# A minibinder against a DUF559 domain-containing protein

The target was a DUF559 domain-containing protein from the Bacteroidota/Chlorobiota group.

Target sequence: MQEIIVTYINEHPIYRYYLENLPYNPALSLRAKALRKQGIYSEVVFWQQVHKRKFYNIDFDRQRIIGNYIADFYCKSLSLIIEIDGASHNDKEIYDDKRDAYLQSLGLKLFKVTDFRVLHDLENVMSELENFIITAYSKPPRPAGTPPQ

Starting binder: DDDEDTNEMLRGFVRREMKELSEEKRREVLEALAKRKPGENPWKVFTPAALSGEKRRIMLRVLQ

Predicted starting complex, target first:
Amino acid sequence: MQEIIVTYINEHPIYRYYLENLPYNPALSLRAKALRKQGIYSEVVFWQQVHKRKFYNIDFDRQRIIGNYIADFYCKSLSLIIEIDGASHNDKEIYDDKRDAYLQSLGLKLFKVTDFRVLHDLENVMSELENFIITAYSKPPRPAGTPPQ
Amino acid sequence: DDDEDTNEMLRGFVRREMKELSEEKRREVLEALAKRKPGENPWKVFTPAALSGEKRRIMLRVLQ
């Protein structure tokens, strides 16, 4: 139930965990299945970097339904969404500000990167993801009764 | 499972992004994906000769 640690990276651990159920609109099931089969180039490139827990033993899901949105990549142990901007799944992502606010209201963190950078600057993208995880997850939990910033 | 999820993605990629290949060559890649055994590297089905220019360069980096 309680994995913890929450950070390192080059000397590995990281962990966290969190098992709360997220909102789920079943009407998106067929679209999510179609997106998983689409094989968008930048998503293929990123998936190769993270599938089978290759990225610091973190488990990533593809095309996860959350509320009325579909996330490109989702890591449940970190409550983290990774979005590749400019991929061909953007029919519902036209409302980016509302989408981002909704996802963040659920306690999810967002890492966003362009498909151009995934295809042409991948090493730096992966380093930025490492640094994002270090920076966003290194703070200890706040004592009870103290609201987060 | 991760293996089948990866295979579905790669089949879509072949159909979507490798239009320069002949139908027969695409079929060979798709059949290689279907015959892949658990634990085999699914990315090995992409030989450098099956890709053109920029896609070839990027995929060679990914295969490293």

Every structure and outcome here came from a predictive model, and no binding was measured.

## The first helix and the loop near target K52

The first step was E40Q, at a binder loop glutamate that only grazed target K52. The replacement was predicted to be harmless but no help, so the starting design remained the parent, the design on which the next step was built. Q40 found no lasting partner. Binder L10 and R16 picked up target V44 and G39, respectively, while binder W43 stopped packing against target V44, W47 and Q48. The charge at position 40 seemed to matter little.

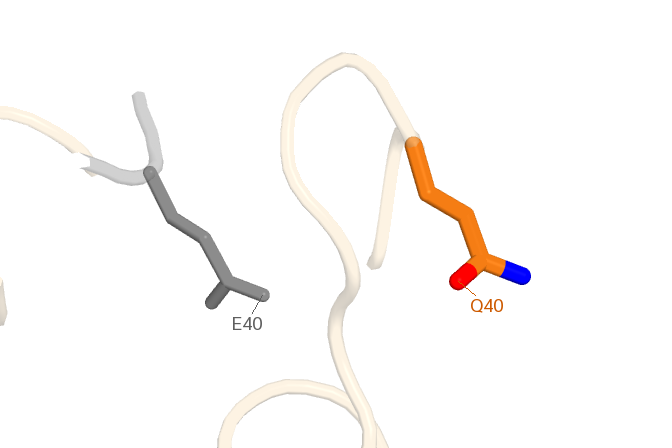
E40Q, with the old binder laid onto the new pose, the old side chain gray and the new one orange; target residues, blue in the close-ups, are too distant to appear here. In every panel, a dashed line is a polar contact in that particular model; the text follows the consensus of the predictions, so the two can differ.

R16P+G39D changed an arginine in the binder's first helix that rested on target I40, and a loop glycine that brushed target K52. Predicted binding was far weaker, and the binder could not be placed reliably. Proline probably disrupted the helix, although the aspartate may have contributed.

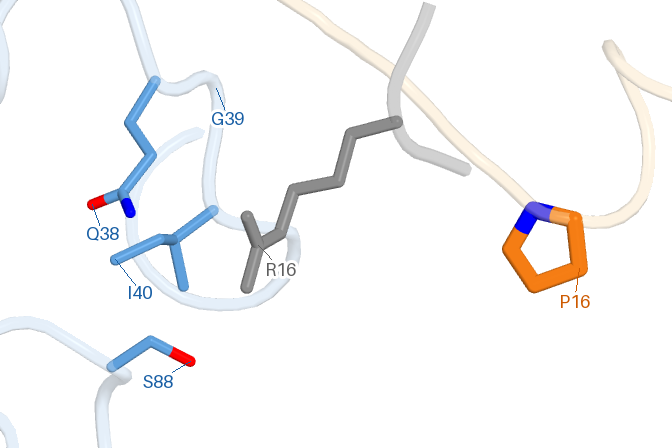
R16P, laid onto the parent's pose, with target Q38, G39, I40 and S88.

T6F replaced a first-helix threonine that hydrogen-bonded to target W47. The variant was predicted to bind much more tightly and became the parent. The phenylalanine lay against target V44, W47, Q48 and H51, and covering this largely nonpolar, aromatic patch was probably worth more than the hydrogen bond. Binder M59 also reached target V44, and binder R16 moved from target I40 to Q38. Binder D5 lost its backbone hydrogen bond to target R62, and binder W43 left target V44.

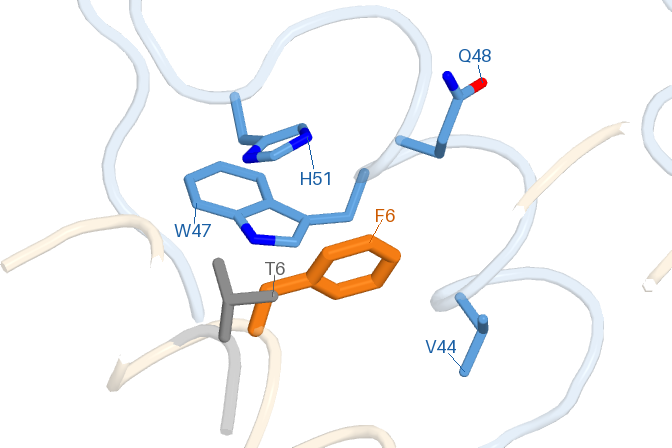
T6F with target V44, W47, Q48 and H51.

## The third helix, beside the interface

E20G+W43F altered a glutamate in the binder's first helix and a tryptophan in its third, neither of which touched the target consistently in the new parent. The pair was predicted to be very harmful, and no dependable binding mode emerged. Glycine could have loosened its helix, or the smaller ring could have left a gap in the fold.

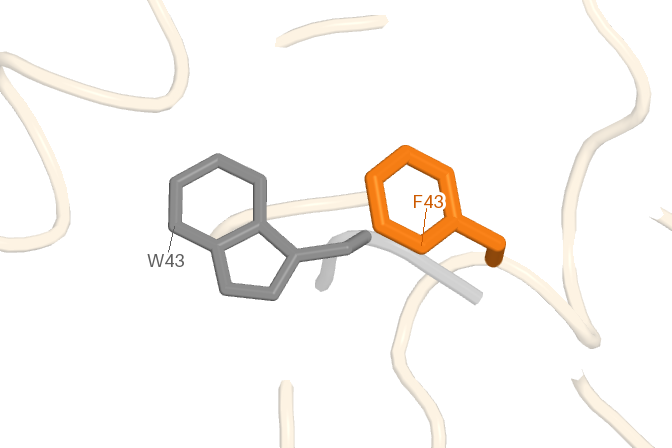
W43F, laid onto the parent's pose, with no target residue near enough to draw.

The next step made W43F alone, at that same position without a regular target partner. This variant was expected to be a much weaker binder, so the glycine was not needed for the damage. F43 made no lasting contact either, but binder F6 and F13 both came off target V44, and binder E54 lost its hydrogen bond to target H120. The bulky tryptophan apparently supported the residues that did touch the target.

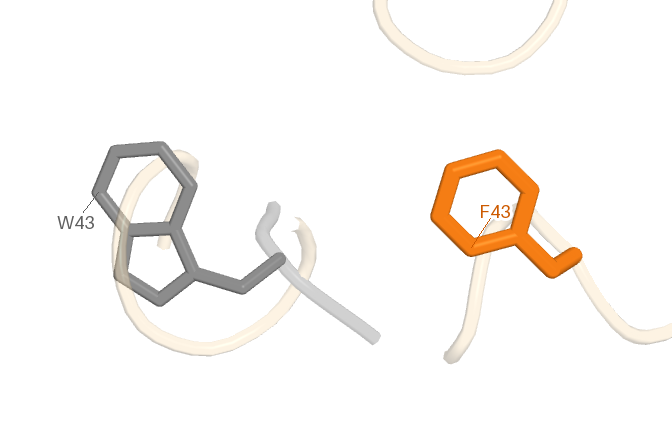
W43F, with the old binder laid onto the new pose and no target residue within drawing range.

## The surfaces around target Y41 and W47

R15K+I58E changed a first-helix arginine at the edge of target K37 and a fourth-helix isoleucine that leaned on target Y41. It was predicted to impair binding severely, leaving the binder's position uncertain. A carboxylate against the tyrosine ring seemed the likelier culprit, since burying a charge is costly, but the replacements were not separated.

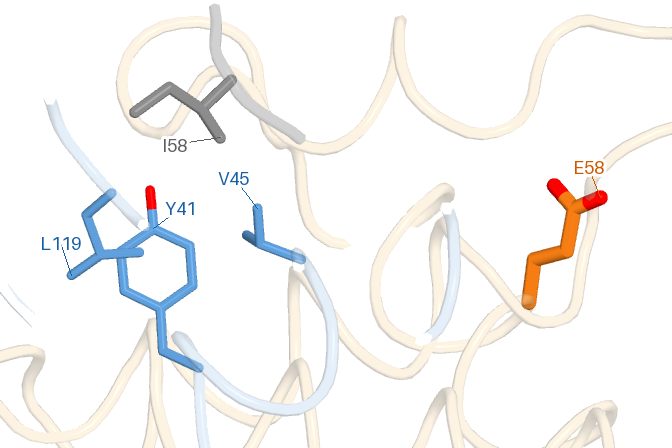
I58E, laid onto the parent's pose, with target Y41, V45 and L119.

F6T+K55A removed the binder's ring from target V44, W47, Q48 and H51 and shortened a fourth-helix lysine lying on target Y41. Predicted binding was much weaker, and the binder shifted. The hydrogen bonds from binder T6 to target W47 and from the binder D5 backbone to target R62 returned. However, binder A55 and M59 no longer held target Y41, and binder R16 and E54 lost target Q38 and H120, respectively. Packing had thinned at two sites, and either could have been responsible.

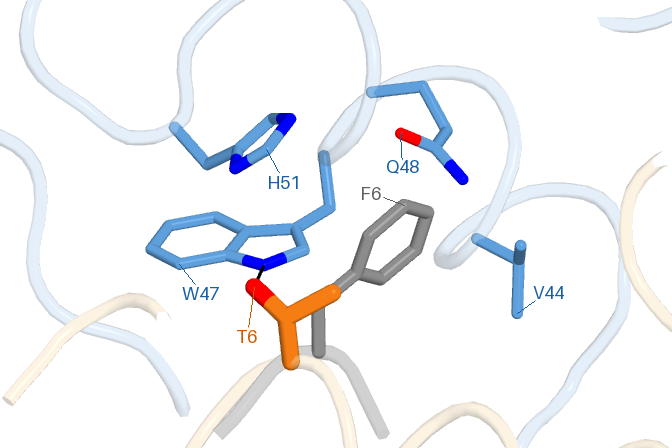
F6T with target V44, W47, Q48 and H51.

K55M exchanged only the lysine on target Y41, for an uncharged chain of similar length. The variant was predicted to bind far more weakly and had no well-defined placement. Length alone was evidently insufficient. Lysine can lay its methylenes on a ring while its amine stays solvated or attracts the ring's electrons, and that combination may have mattered here.

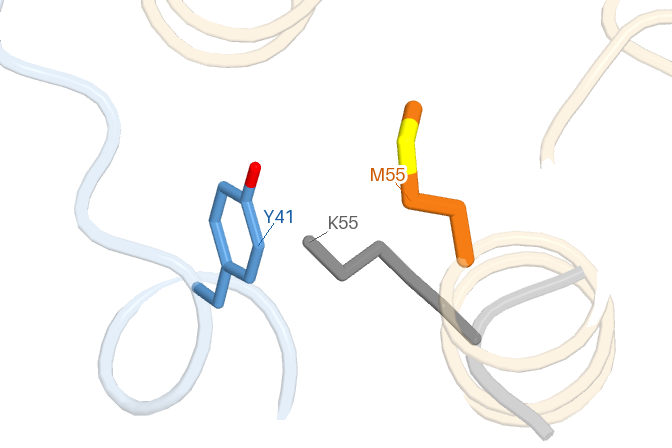
K55M with target Y41.

F6Y+K55Y put tyrosines in place of both the phenylalanine on the target's W47 patch and the lysine on target Y41. This was predicted to be very harmful, and the complex was too uncertain to read contacts from. A buried hydroxyl at binder position 6 or the loss of the lysine could each have explained it.

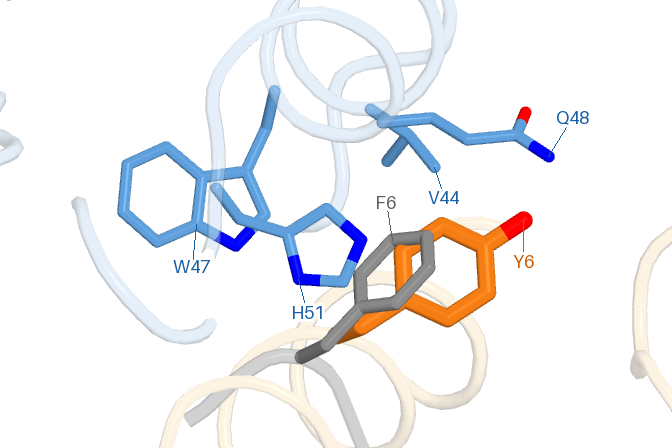
F6Y with target V44, W47, Q48 and H51.

## Along the first helix and the end of the fourth

N7E added a charge at a first-helix asparagine with no regular target partner. Predicted binding was essentially unchanged, and the parent was kept. E7 also stayed clear of the target and probably faced solvent. Binder R16 lost its contact with target Q38 at no evident cost.

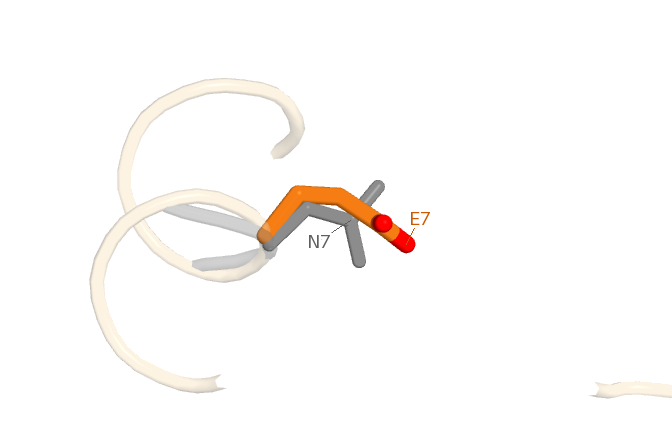
N7E, with no target residue close enough to show.

G12H+V62F enlarged a first-helix glycine that skimmed target K37, Q38 and G39, and a fourth-helix valine seated on target V45 and Q48. The result was expected to be a far weaker binder and could not be docked with confidence. Both positions already lay close to the target, so either ring may have run out of room.

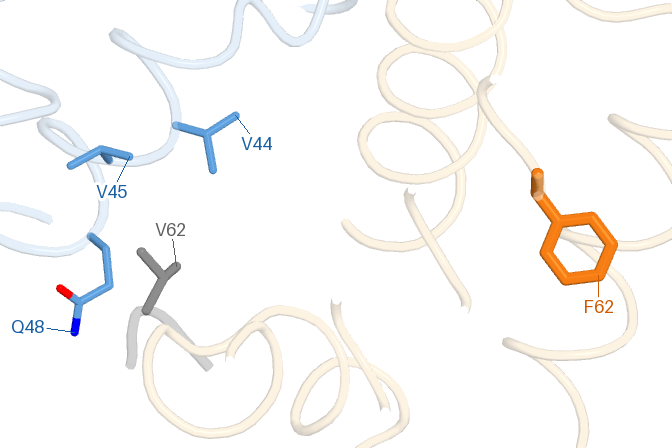
V62F, laid onto the parent's pose, with target V44, V45 and Q48.

D5G+F6Y removed the binder aspartate that formed a salt bridge with target R62 and added a hydroxyl to the ring on the target's W47 patch. Predicted binding was much weaker, with no trustworthy arrangement of the chains. The lost charge pair, a floppier helix or the hydroxyl could have been at fault. Binder Y6 had now appeared in two poor variants, but always in company.

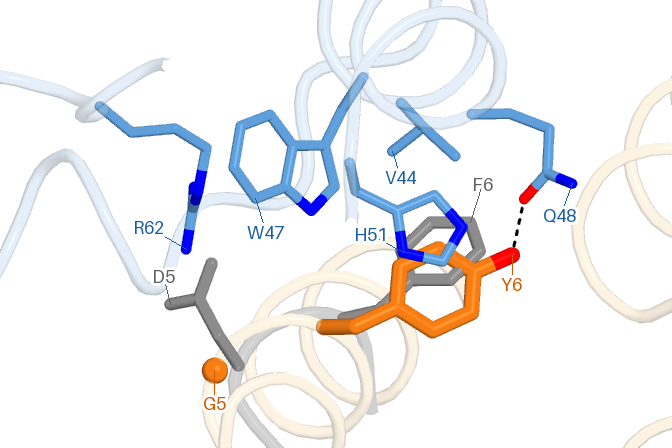
F6Y and D5G with target V44, W47, Q48, H51 and R62.

R16K kept the positive charge of the binder arginine that rested on target Q38. It was predicted to impair binding greatly. K16 still lay on that glutamine, and binder E54 even gained packing against target H120, so the contacts did not explain the result. The shape or hydrogen bonding of arginine's guanidinium group may have counted for more than its charge.

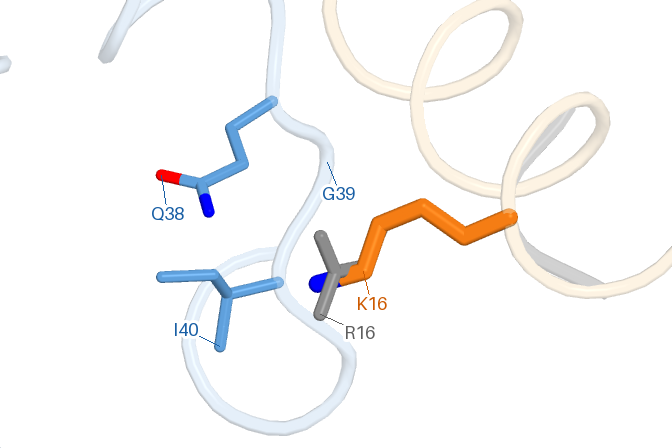
R16K with target Q38, G39 and I40.

F6T+E23P took the ring off the target's W47 patch and put proline into the binder's second helix, at a glutamate without a lasting target contact. The variant was predicted to bind much more weakly. T6 packed against and hydrogen-bonded to target W47 but missed the rest of the patch. Binder W43 settled on target V44 and W47, the binder D5 backbone regained target R62, and binder M59 left target V44. This fitted the earlier preference for phenylalanine, though the proline may have added to the loss.

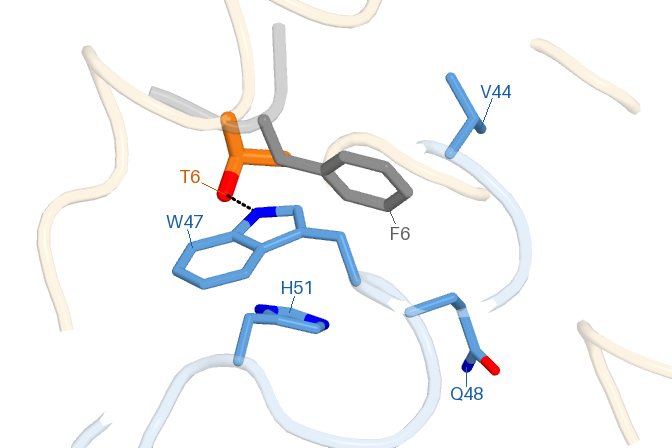
F6T beside target V44, W47, Q48 and H51.

## Outside the contact surface, and across the first and fourth helices

V14A+P48R changed a valine in the binder's first helix and a proline in its third, neither in sustained contact with the target. The pair was predicted to improve binding and became the parent, with F6 retained. Neither new residue engaged the target, so the contacts offered no explanation. Alanine and arginine both suit helices better than the residues they replaced and may have steadied the fold, but neither could be credited alone.

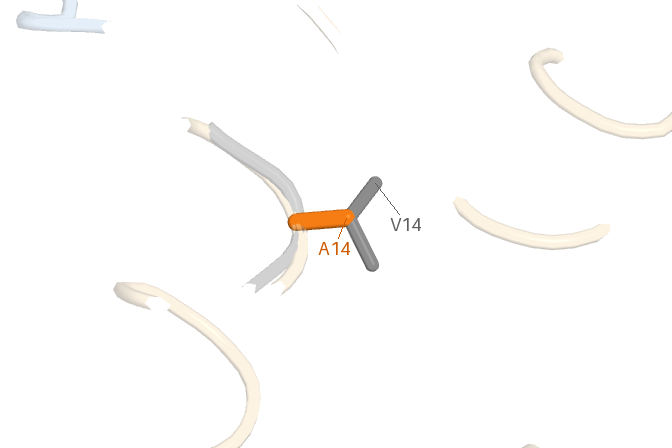
V14A, with no target residue near enough to draw.

R16G+M59R removed the binder side chain on target Q38 and put a charge in place of the fourth-helix methionine spanning target Y41 and V44. Predicted binding was far weaker, and the binder's placement became unreliable. Arginine probably suited that nonpolar surface poorly, although position 16 had already been sensitive to a much milder replacement.

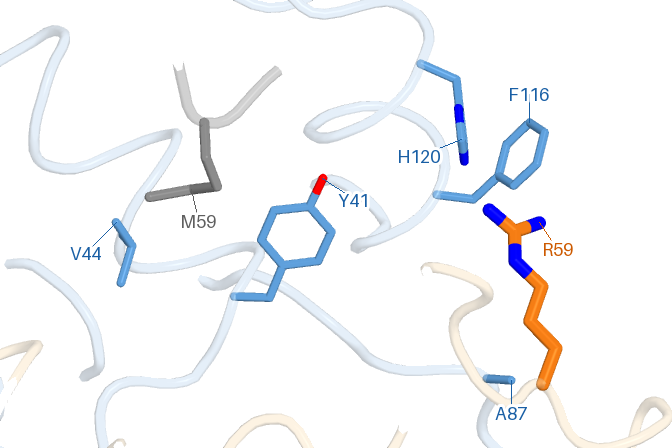
M59R, laid onto the parent's pose, with target Y41, V44, A87, F116 and H120.

K55L put a branched, nonpolar residue in place of the lysine on target Y41. The variant was expected to be a much weaker binder. L55 still touched the tyrosine, but binder I58 no longer did. Together with the methionine result, this suggested that hydrophobic contact could not substitute for lysine's flexible chain and charged tip.

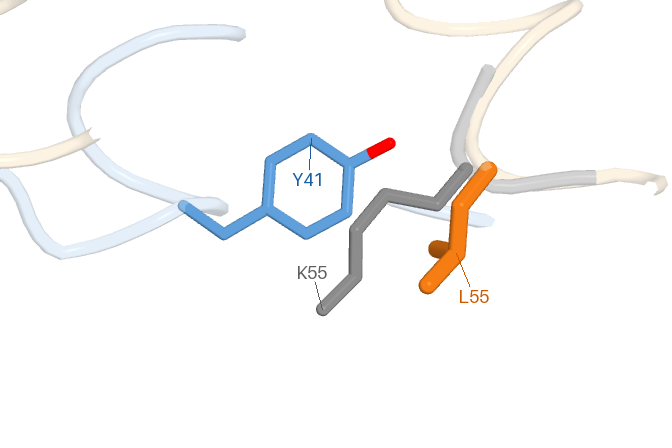
K55L with target Y41.

## The binder's amino-terminal end

N7E was tried again on the newer parent, where the asparagine still had no consistent target contact. It was predicted to be harmless, without benefit, and was not carried forward. E7 remained unengaged, while binder D2 gained a hydrogen bond to the backbone of target K52. Position 7 again behaved like an exposed site.

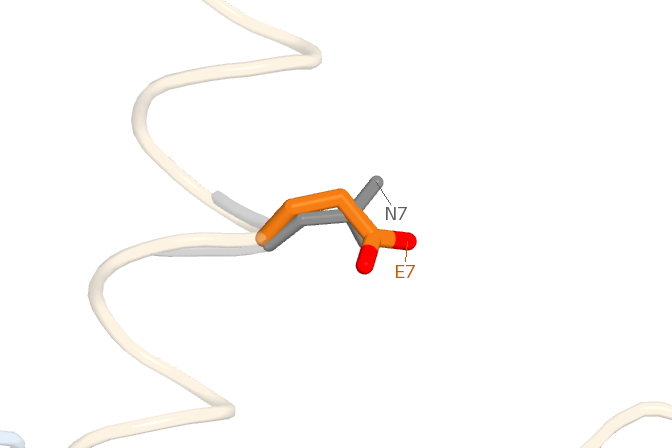
N7E, with no target residue within drawing range.

D1Y+D5W placed aromatic rings at the binder's terminal aspartate, which brushed target K52, and at the aspartate paired with target R62. The replacements were predicted to be very harmful. Y1 only grazed target Q48, H51 and K54, while W5 lay against target R36 and W47. The new packing probably failed to repay the lost salt bridge, though the removal of either negative charge near these basic residues could have mattered.

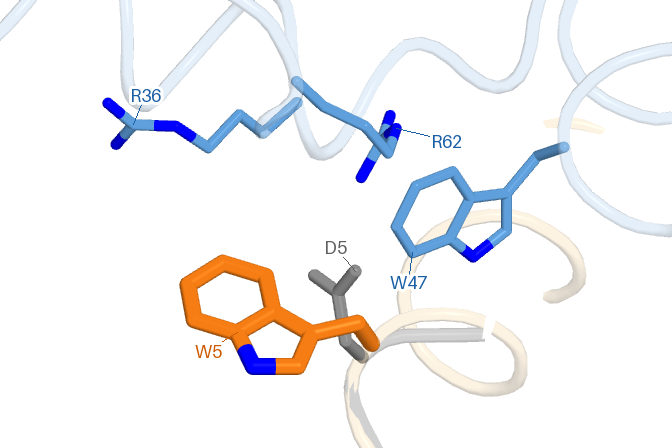
D5W with target R36, W47 and R62.

## What the target wanted from a binder

The best design was the starting binder with T6F+V14A+P48R, and it was predicted to bind much more tightly than the start.

Final binder: DDDEDFNEMLRGFARREMKELSEEKRREVLEALAKRKPGENPWKVFTRAALSGEKRRIMLRVLQ

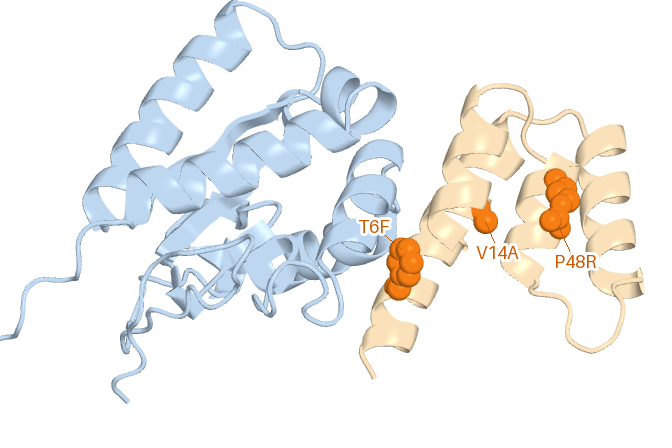
The whole final complex, with the target pale blue, the binder pale orange and the side chains that differ from the start as orange spheres.

The predictions favored a binder that covered the target surface from Y41 to H51 with its first and fourth helices. The clearest gain came from phenylalanine at binder position 6, over target V44, W47, Q48 and H51. Binder M9 continued this packing across target V44 and W47, binder F13, I58 and M59 gathered around target Y41, and binder V62 met target V45 and Q48. At binder position 55, also on the tyrosine, lysine was preferred to methionine or leucine.

Polar residues lined the rim. Binder D5 paired with target R62, binder R15 hydrogen-bonded to the backbone of target K37, and binder E54 to target H120, though none was tested alone. Arginine was favored over lysine at binder position 16, beside target Q38. Outside the direct contacts, the predictions favored keeping binder W43 and adding A14 and R48 together, while N7E and E40Q made little difference.

The firmest things to avoid were W43F, R16K, K55M and K55L, each predicted to be very harmful on its own. Paired replacements argued, less certainly, against charges at binder positions 58 and 59, bulky rings at 12 and 62, tyrosine at 6, loss of the aspartate at 5, and new glycines or prolines in the first helix.